The target is a DUF3630 family protein from Alteromonadales, possibly a single domain of it.

Target sequence (residues cited without a prefix): MQQINKVDLENNNLLLITFKQMWDQDDISDLSELIFSQFDGARIIEAVTGADRQYYRFNYHNEYLILHFESYSNACWLEPEDQQSSEKIADIGRYLQHNII

Starting antibody Fv (heavy chain H:, light chain L:, each numbered sequentially): VH: DVQLQESGPSLVKPSQTLSLTCSVTGDSITDFFWSWIRKFPGNRLEYMGYVDFDGITRYNPSLKSRISITRDTSKNQYYLDLNSVTTEDTATYYCANGKLQYWGQGTLVTVSA VL: DIVLTQSPATLSVTPGNSVSLSCRASQSVRFLLHWYQQKSHESPRLLIKYATTSMSGIPSRFRGRGRGTRFRLSINSVETEDFGMYFCQQSKSHPSTFGGGTKLEIK

In silico complex, binder last:
Amino acid sequence: MQQINKVDLENNNLLLITFKQMWDQDDISDLSELIFSQFDGARIIEAVTGADRQYYRFNYHNEYLILHFESYSNACWLEPEDQQSSEKIADIGRYLQHNII
Amino acid sequence: DVQLQESGPSLVKPSQTLSLTCSVTGDSITDFFWSWIRKFPGNRLEYMGYVDFDGITRYNPSLKSRISITRDTSKNQYYLDLNSVTTEDTATYYCANGKLQYWGQGTLVTVSA
Amino acid sequence: DIVLTQSPATLSVTPGNSVSLSCRASQSVRFLLHWYQQKSHESPRLLIKYATTSMSGIPSRFRGRGRGTRFRLSINSVETEDFGMYFCQQSKSHPSTFGGGTKLEIK
Repeated sequence: MQQINKVDLENNNLLLITFKQMWDQDDISDLSELIFSQFDGARIIEAVTGADRQYYRFNYHNEYLILHFESYSNACWLEPEDQQSSEKIADIGRYLQHNII
Repeated sequence: DVQLQESGPSLVKPSQTLSLTCSVTGDSITDFFWSWIRKFPGNRLEYMGYVDFDGITRYNPSLKSRISITRDTSKNQYYLDLNSVTTEDTATYYCANGKLQYWGQGTLVTVSA
Repeated sequence: DIVLTQSPATLSVTPGNSVSLSCRASQSVRFLLHWYQQKSHESPRLLIKYATTSMSGIPSRFRGRGRGTRFRLSINSVETEDFGMYFCQQSKSHPSTFGGGTKLEIK
């Protein structure tokens, strides 16, 4: 089972999420569930699958957020859907960082 | 390291409110989800609810009209209030973080006339 | 609520032998199943998270496996310190629920 390795807050508004092992497109379902299991009460609005990208738009505590996966670069990040406050992202980042162990 | 300790009365009368405190040391309570769990006689565990890092709560539906979880970030404490208790609420109560990795020692609360 | 059924209720074993504890969910919890040990007069101790991931400091003789509705906790070469209660817990669906436990005792 994959594990979250590190969570980094970039520019106050984007969380970079890395996993302990390399992953591919077939892993995204499990990776997304691992991340969403950290946010009890998150409601997925939309899930979009592209050729080498996938994202989940979701609501958490009245904020709209987007979780992205890009399999080619092995990148995963979380960002707000629009220019809404980034305080939620920073709080989520701090929470995830403390719970990775 | 995070440490948790429950405190509160060990005996509560039926129809009263059971109130417990969880004192947290070794980290700030604003960085975790914080839960209450109870263990009934006979080793049945029940997840009661949590307060998250934003102060938002979610409760087990079986308790939602009677339960309240709150926190005081300045004291690094969070609290359980369970209203209108009956003898069926007799249990050992534990505080724990949201992933149930760090647990208090537990406190037995007996509800008896 | 998702019901977790643990079996057997009691498992007697001679130290040095190996055992397997079962947890069965009433509906799929995918990999969101966790295992705890609770010894007498102690708080529960998280052993395995996400079905298969051992917590730091947990002896390698503890191994979790399973996905969906059927899960097992294996203990290879049981040691005297392993006796106590074992619980599974699901975090897939609110409210989170626990199994009824398996008591591991000396034969």

All structures and effects on binding here are computed, not measured, and reflect a structure prediction model's judgement of the interface.

Candidate 1 carries H:Asp31Gly/L:Phe31Leu, and the modelled interface deteriorates sharply. In the starting design, H:Asp31 in CDR-H1 forms a salt bridge with Arg94 and a hydrogen bond to His98, while L:Phe31 in CDR-L1 lies against Met1, Asp30, Glu33 and Leu34. The mutant cannot be placed reliably on the target. Losing either the carboxylate or the broad aromatic face could be responsible.

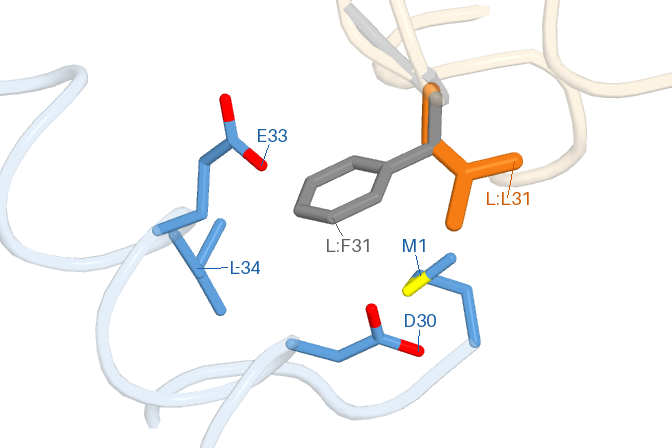
L:Phe31Leu overlaid on the earlier pose, with the old side chain gray, the new one orange, and target Met1, Asp30, Glu33 and Leu34 blue. Throughout, dashed lines are the polar contacts of just the one model drawn; the description keeps to bonds found in a majority of the models.

With H:Asp31Glu/L:Tyr50Arg, candidate 2, the modelled interface deteriorates severely. L:Tyr50 in CDR-L2 normally rests on Leu34 and hydrogen-bonds to Gln38, but the mutant has no dependable pose. Glutamate preserves the charge at its position, whereas arginine brings a new charge beside a hydrophobic residue. That makes arginine the likelier culprit, although this pair cannot establish it.

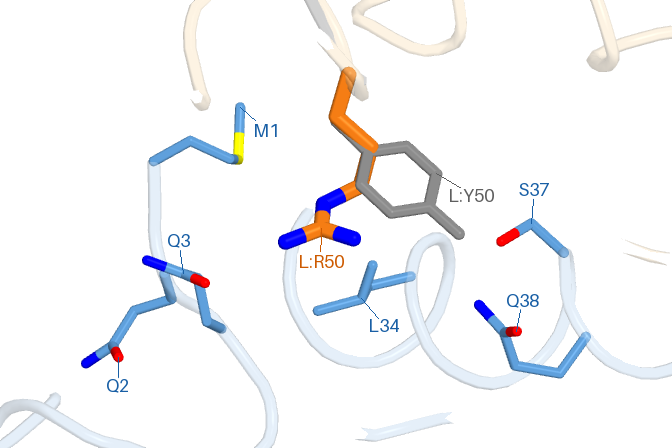
L:Tyr50Arg overlaid on the earlier pose, near target Leu34, Ser37 and Gln38.

Candidate 3 makes the single mutation H:Asp52Ser, and the modelled interface improves. In CDR-H2, the aspartate hydrogen-bonds to Tyr60 and His61, which serine only grazes. However, a close approach of like charges between H:Asp54 and Asp91 also disappears. Relief of this repulsion may outweigh the lost hydrogen bonds. This design becomes the current lead.

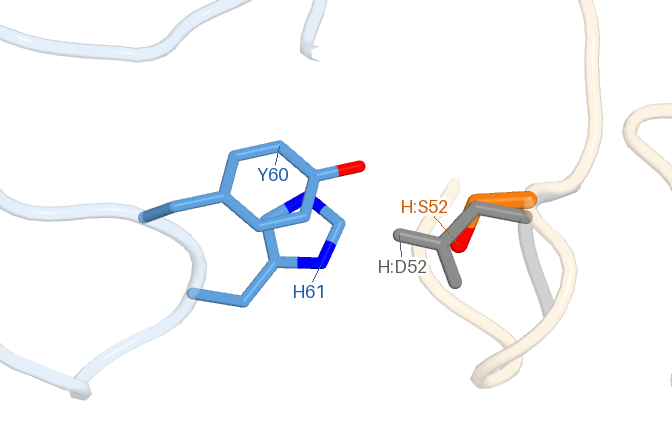
H:Asp52Ser beside target Tyr60 and His61.

In candidate 4, H:Ile56Arg/L:Tyr50Phe, the modelled interface deteriorates greatly. Arginine in CDR-H2 touches His61 as isoleucine does, but nearby H:Asp54 loses its hydrogen bond to His61 and its salt bridge with Lys88. Phenylalanine keeps the Leu34 contact but lacks the hydroxyl that bonds to Gln38. Either set of polar losses could matter.

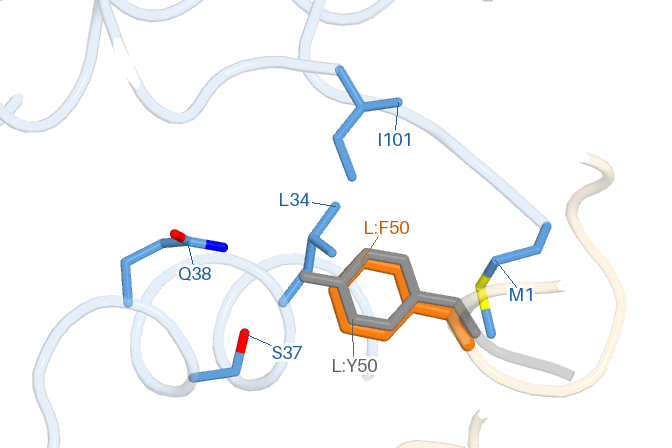
L:Tyr50Phe among target Met1, Leu34, Ser37, Gln38 and Ile101.

H:Phe53Tyr/L:His94Phe is candidate 5, and here the modelled interface improves. The CDR-H2 ring stays against Tyr60, Asp91 and Tyr95 but leaves Ile92, and H:Asp54 loses its salt bridge with Lys88. In CDR-L3, phenylalanine settles against Asp40, which histidine scarcely reaches. The gain may come from that closer fit or from a more polar ring beside Asp91. Both mutations join the current lead.

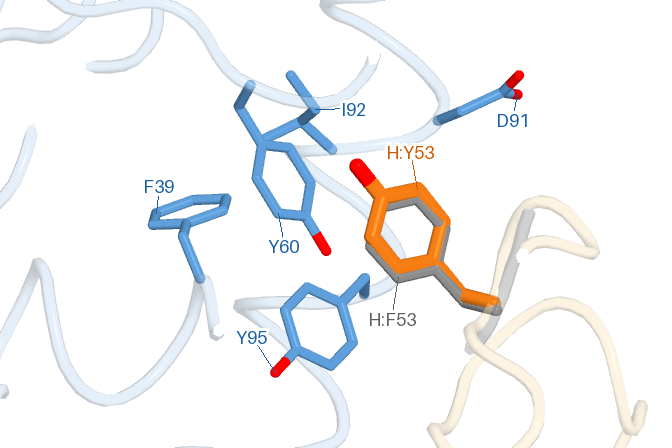
H:Phe53Tyr with target Phe39, Tyr60, Asp91, Ile92 and Tyr95.

Candidate 6 introduces L:Leu32Ala/L:Lys49Gly, and the modelled interface deteriorates badly. L:Leu32 in CDR-L1 sits against Glu33 and Ser37, while the framework residue L:Lys49 just brushes Gln3. The mutant docks differently, with alanine against Asp82 and glycine making no consistent contact. Trimming these side chains probably removes support for the original orientation.

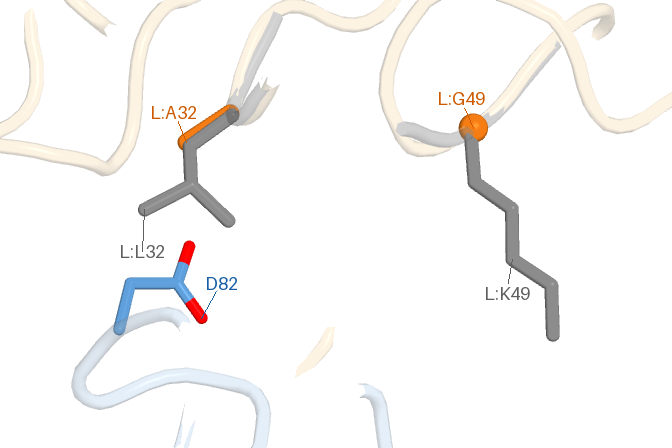
L:Leu32Ala/L:Lys49Gly with target Asp82, the old binder overlaid on the new pose.

For H:Phe33Ala/H:Asp54Phe, candidate 7, the deterioration of the modelled interface is large. In the current lead, H:Phe33 in CDR-H1 meets Tyr95, and H:Asp54 both touches and hydrogen-bonds to His61. No trustworthy pose emerges for the mutant. One mutation removes an aromatic contact and the other puts a bulky ring in place of a small polar group, so either could do the damage.

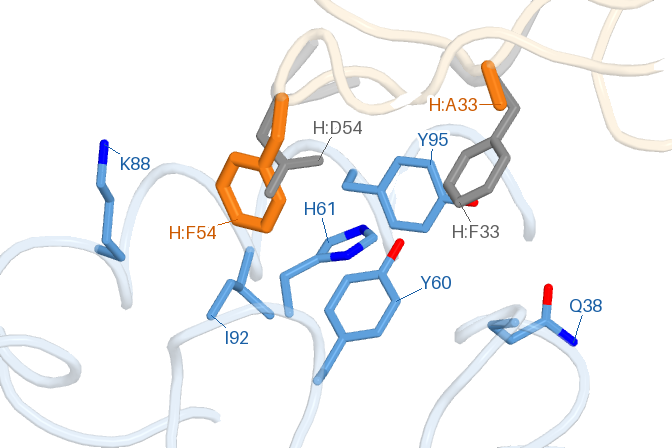
H:Phe33Ala/H:Asp54Phe near target Tyr60, His61, Lys88 and Tyr95.

Candidate 8 has H:Ser52His/L:Leu32Gly, with which the modelled interface deteriorates steeply. The antibody's placement becomes uncertain, leaving only the old contacts to reason from. Histidine may crowd Tyr60 and His61, which serine hardly touches, and glycine has no side chain to replace leucine against Glu33 and Ser37.

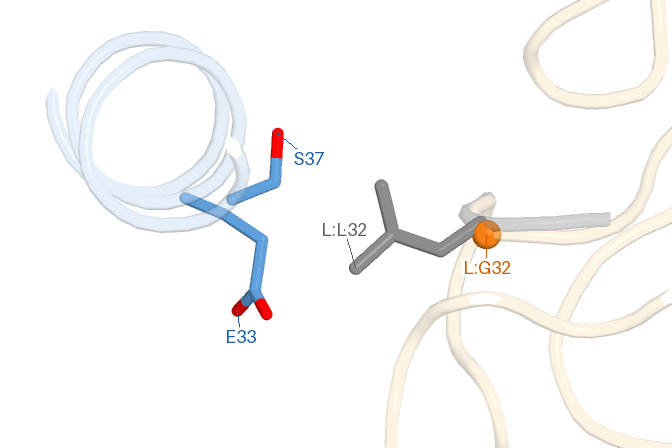
L:Leu32Gly overlaid on the earlier pose, beside target Glu33 and Ser37.

L:Tyr50Arg alone makes up candidate 9, and the modelled interface deteriorates drastically. Again no reliable pose is found, so this mutation is damaging even without its partner from candidate 2. A flexible, charged side chain is apparently a poor substitute for a ring that covers Leu34 while holding a hydroxyl toward Gln38.

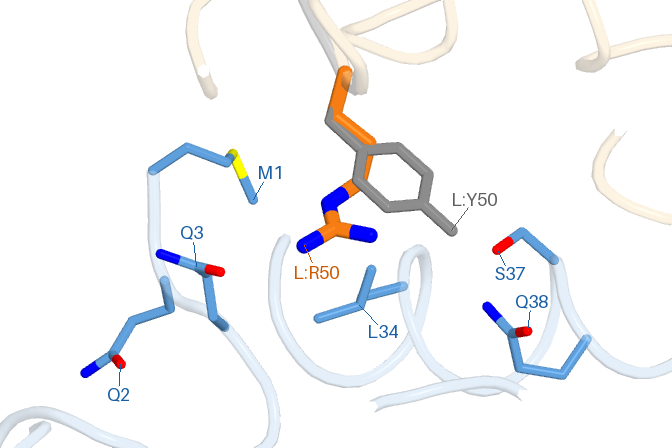
L:Tyr50Arg superimposed on the earlier pose, with target Met1, Gln3, Leu34 and Gln38.

With candidate 10, H:Phe32Met/H:Ile56Val, the modelled interface improves. Methionine in CDR-H1 keeps phenylalanine's contact with His98 but not with Asn99, and valine still touches His61. H:Asp31 also loses its hydrogen bond to His98. These contacts do not explain the gain, and neither mutation can be credited alone. Both are carried into the current lead.

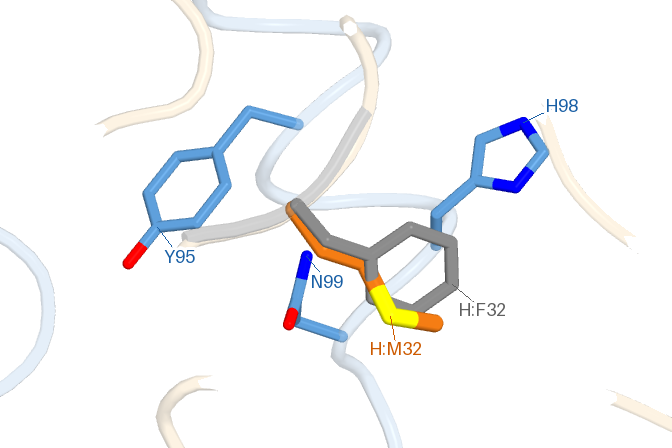
H:Phe32Met beside target Tyr95, His98 and Asn99.

Candidate 11 combines H:Lys99Tyr/L:Lys49Leu, and the modelled interface deteriorates severely. In the current lead, H:Lys99 in CDR-H3 hydrogen-bonds to Gln38 and the backbone of Asn99, while L:Lys49 now bonds to the backbone of Ile101. The mutant has no convincing docked position, plausibly because neither replacement reproduces lysine's long, flexible hydrogen-bond donor.

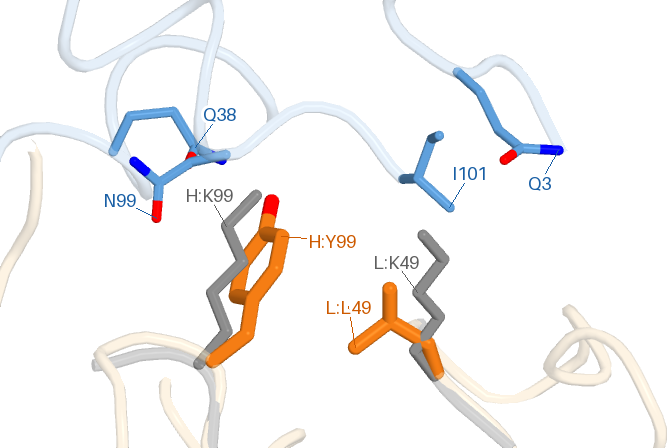
H:Lys99Tyr/L:Lys49Leu overlaid on the earlier pose, with target Gln3, Gln38, Asn99 and Ile101.

Under H:Tyr50Leu/H:Ser52Pro, candidate 12, the modelled interface deteriorates sharply. H:Tyr50 in CDR-H2 lies against Asp40 and hydrogen-bonds to it, whereas leucine scarcely reaches it. Proline, like serine, only skims Tyr60 and His61, and H:Tyr53 trades its Asp91 contact for Ile92. The lost hydrogen bond, a loop constrained by proline, or both may account for the result.

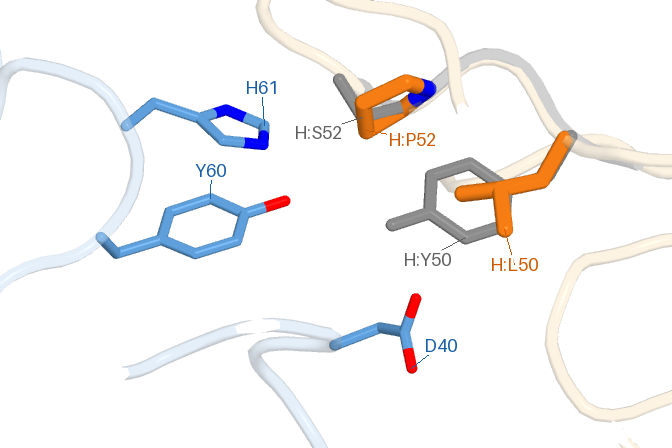
H:Tyr50Leu/H:Ser52Pro near target Asp40, Tyr60 and His61.

Candidate 13 carries H:Asp31Ile/H:Val56Thr, and its modelled interface deteriorates greatly. Isoleucine still touches His98 and threonine still touches His61, but the hydrogen bond from the H:Asp31 backbone to Asn99 is gone, as is the contact between H:Tyr53 and Asp91. Isoleucine has the same backbone groups as aspartate, so the lost bond suggests a shift in the loop.

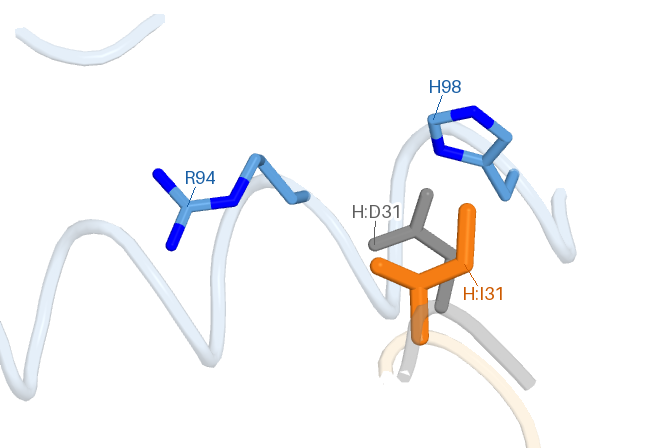
H:Asp31Ile beside target Arg94 and His98.

In candidate 14, H:Arg58Pro/L:Tyr50Phe brings a large deterioration of the modelled interface. Proline in CDR-H2 gives up arginine's packing and salt bridge with Asp40, and phenylalanine again keeps Leu34 but loses Gln38. H:Asp31 gains contact with Arg94 yet loses its backbone bond to Asn99, and H:Asp27 no longer bonds to His98. These widespread polar losses probably outweigh the added contact.

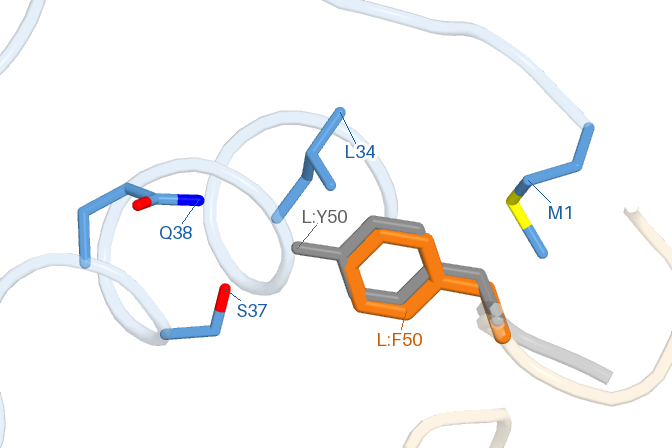
L:Tyr50Phe with target Met1, Leu34, Ser37 and Gln38.

Candidate 15 makes only L:Leu32Phe, and the modelled interface deteriorates. The ring touches Glu33 and Ser37 just as leucine does, but L:Tyr50 loses its hydrogen bond to Gln38 and L:Lys92 its salt bridge with Glu33. The extra bulk seems to disturb its neighbours, which shows why contacts beyond the mutated residue need checking.

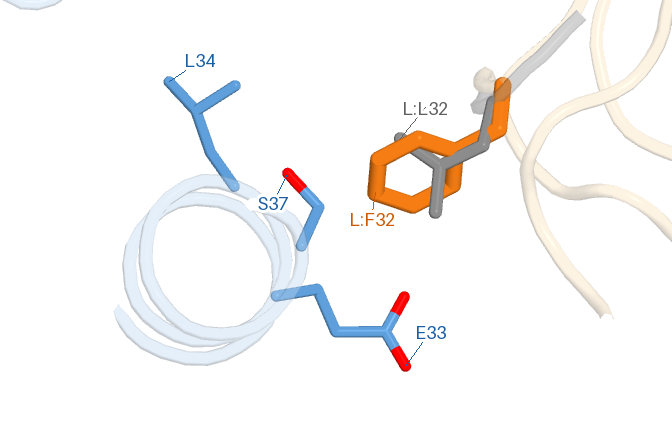
L:Leu32Phe beside target Glu33, Leu34 and Ser37.

With L:Lys92Tyr/L:Phe94Gln in CDR-L3, candidate 16, the modelled interface deteriorates. Tyrosine rests against Glu33 but cannot replace lysine's salt bridge, glutamine maintains contact with Asp40, and L:Lys49 gains packing against Ile101. Losing the charge pair is a plausible cause, though removing the ring beside Asp40 may contribute.

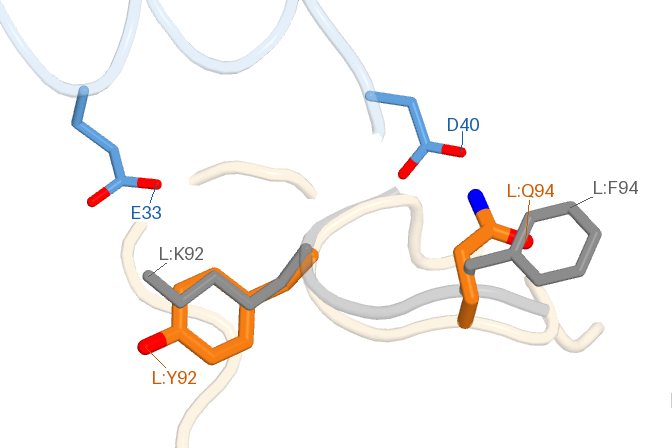
L:Lys92Tyr/L:Phe94Gln with target Glu33 and Asp40.

The best design overall is candidate 10, which has accumulated H:Phe32Met/H:Asp52Ser/H:Phe53Tyr/H:Ile56Val/L:His94Phe. Its modelled interface is confidently predicted and greatly improved over the start.

Final sequence: VH: DVQLQESGPSLVKPSQTLSLTCSVTGDSITDMFWSWIRKFPGNRLEYMGYVSYDGVTRYNPSLKSRISITRDTSKNQYYLDLNSVTTEDTATYYCANGKLQYWGQGTLVTVSA VL: DIVLTQSPATLSVTPGNSVSLSCRASQSVRFLLHWYQQKSHESPRLLIKYATTSMSGIPSRFRGRGRGTRFRLSINSVETEDFGMYFCQQSKSFPSTFGGGTKLEIK

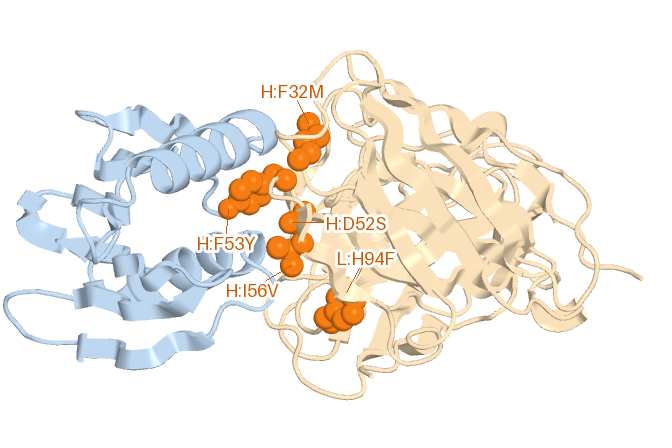
The final complex, with the target pale blue, the binder pale orange and side chains that differ from the start as orange spheres.

Against this target, the predictions favor positive charges facing its acidic residues: L:Arg30, L:Arg67 and L:Lys92 at the Asp30 and Glu33 patch, and H:Arg58 at Asp40. They favor tyrosines that both pack and hydrogen-bond, with H:Tyr50 at Asp40 and L:Tyr50 at Leu34 and Gln38. Further aromatic contact comes from L:Phe31 around Leu34, H:Phe33 and H:Tyr53 at Tyr95, and L:Phe94 at Asp40. The preferred design also keeps the polar contacts of H:Asp31, H:Asp54, H:Lys99 and L:Lys49, with modest hydrophobic side chains, H:Met32 and H:Val56, against the target's histidines.

The clearest predicted preferences, those isolated by single mutations, are small neutral H:Ser52 over aspartate, medium-sized L:Leu32 over phenylalanine, and L:Tyr50 over arginine. Less certainly, the paired mutations argue against cutting contact residues down to glycine or alanine, placing proline in CDR-H2, and giving up the polar bonds to Glu33, Gln38 and Asp40.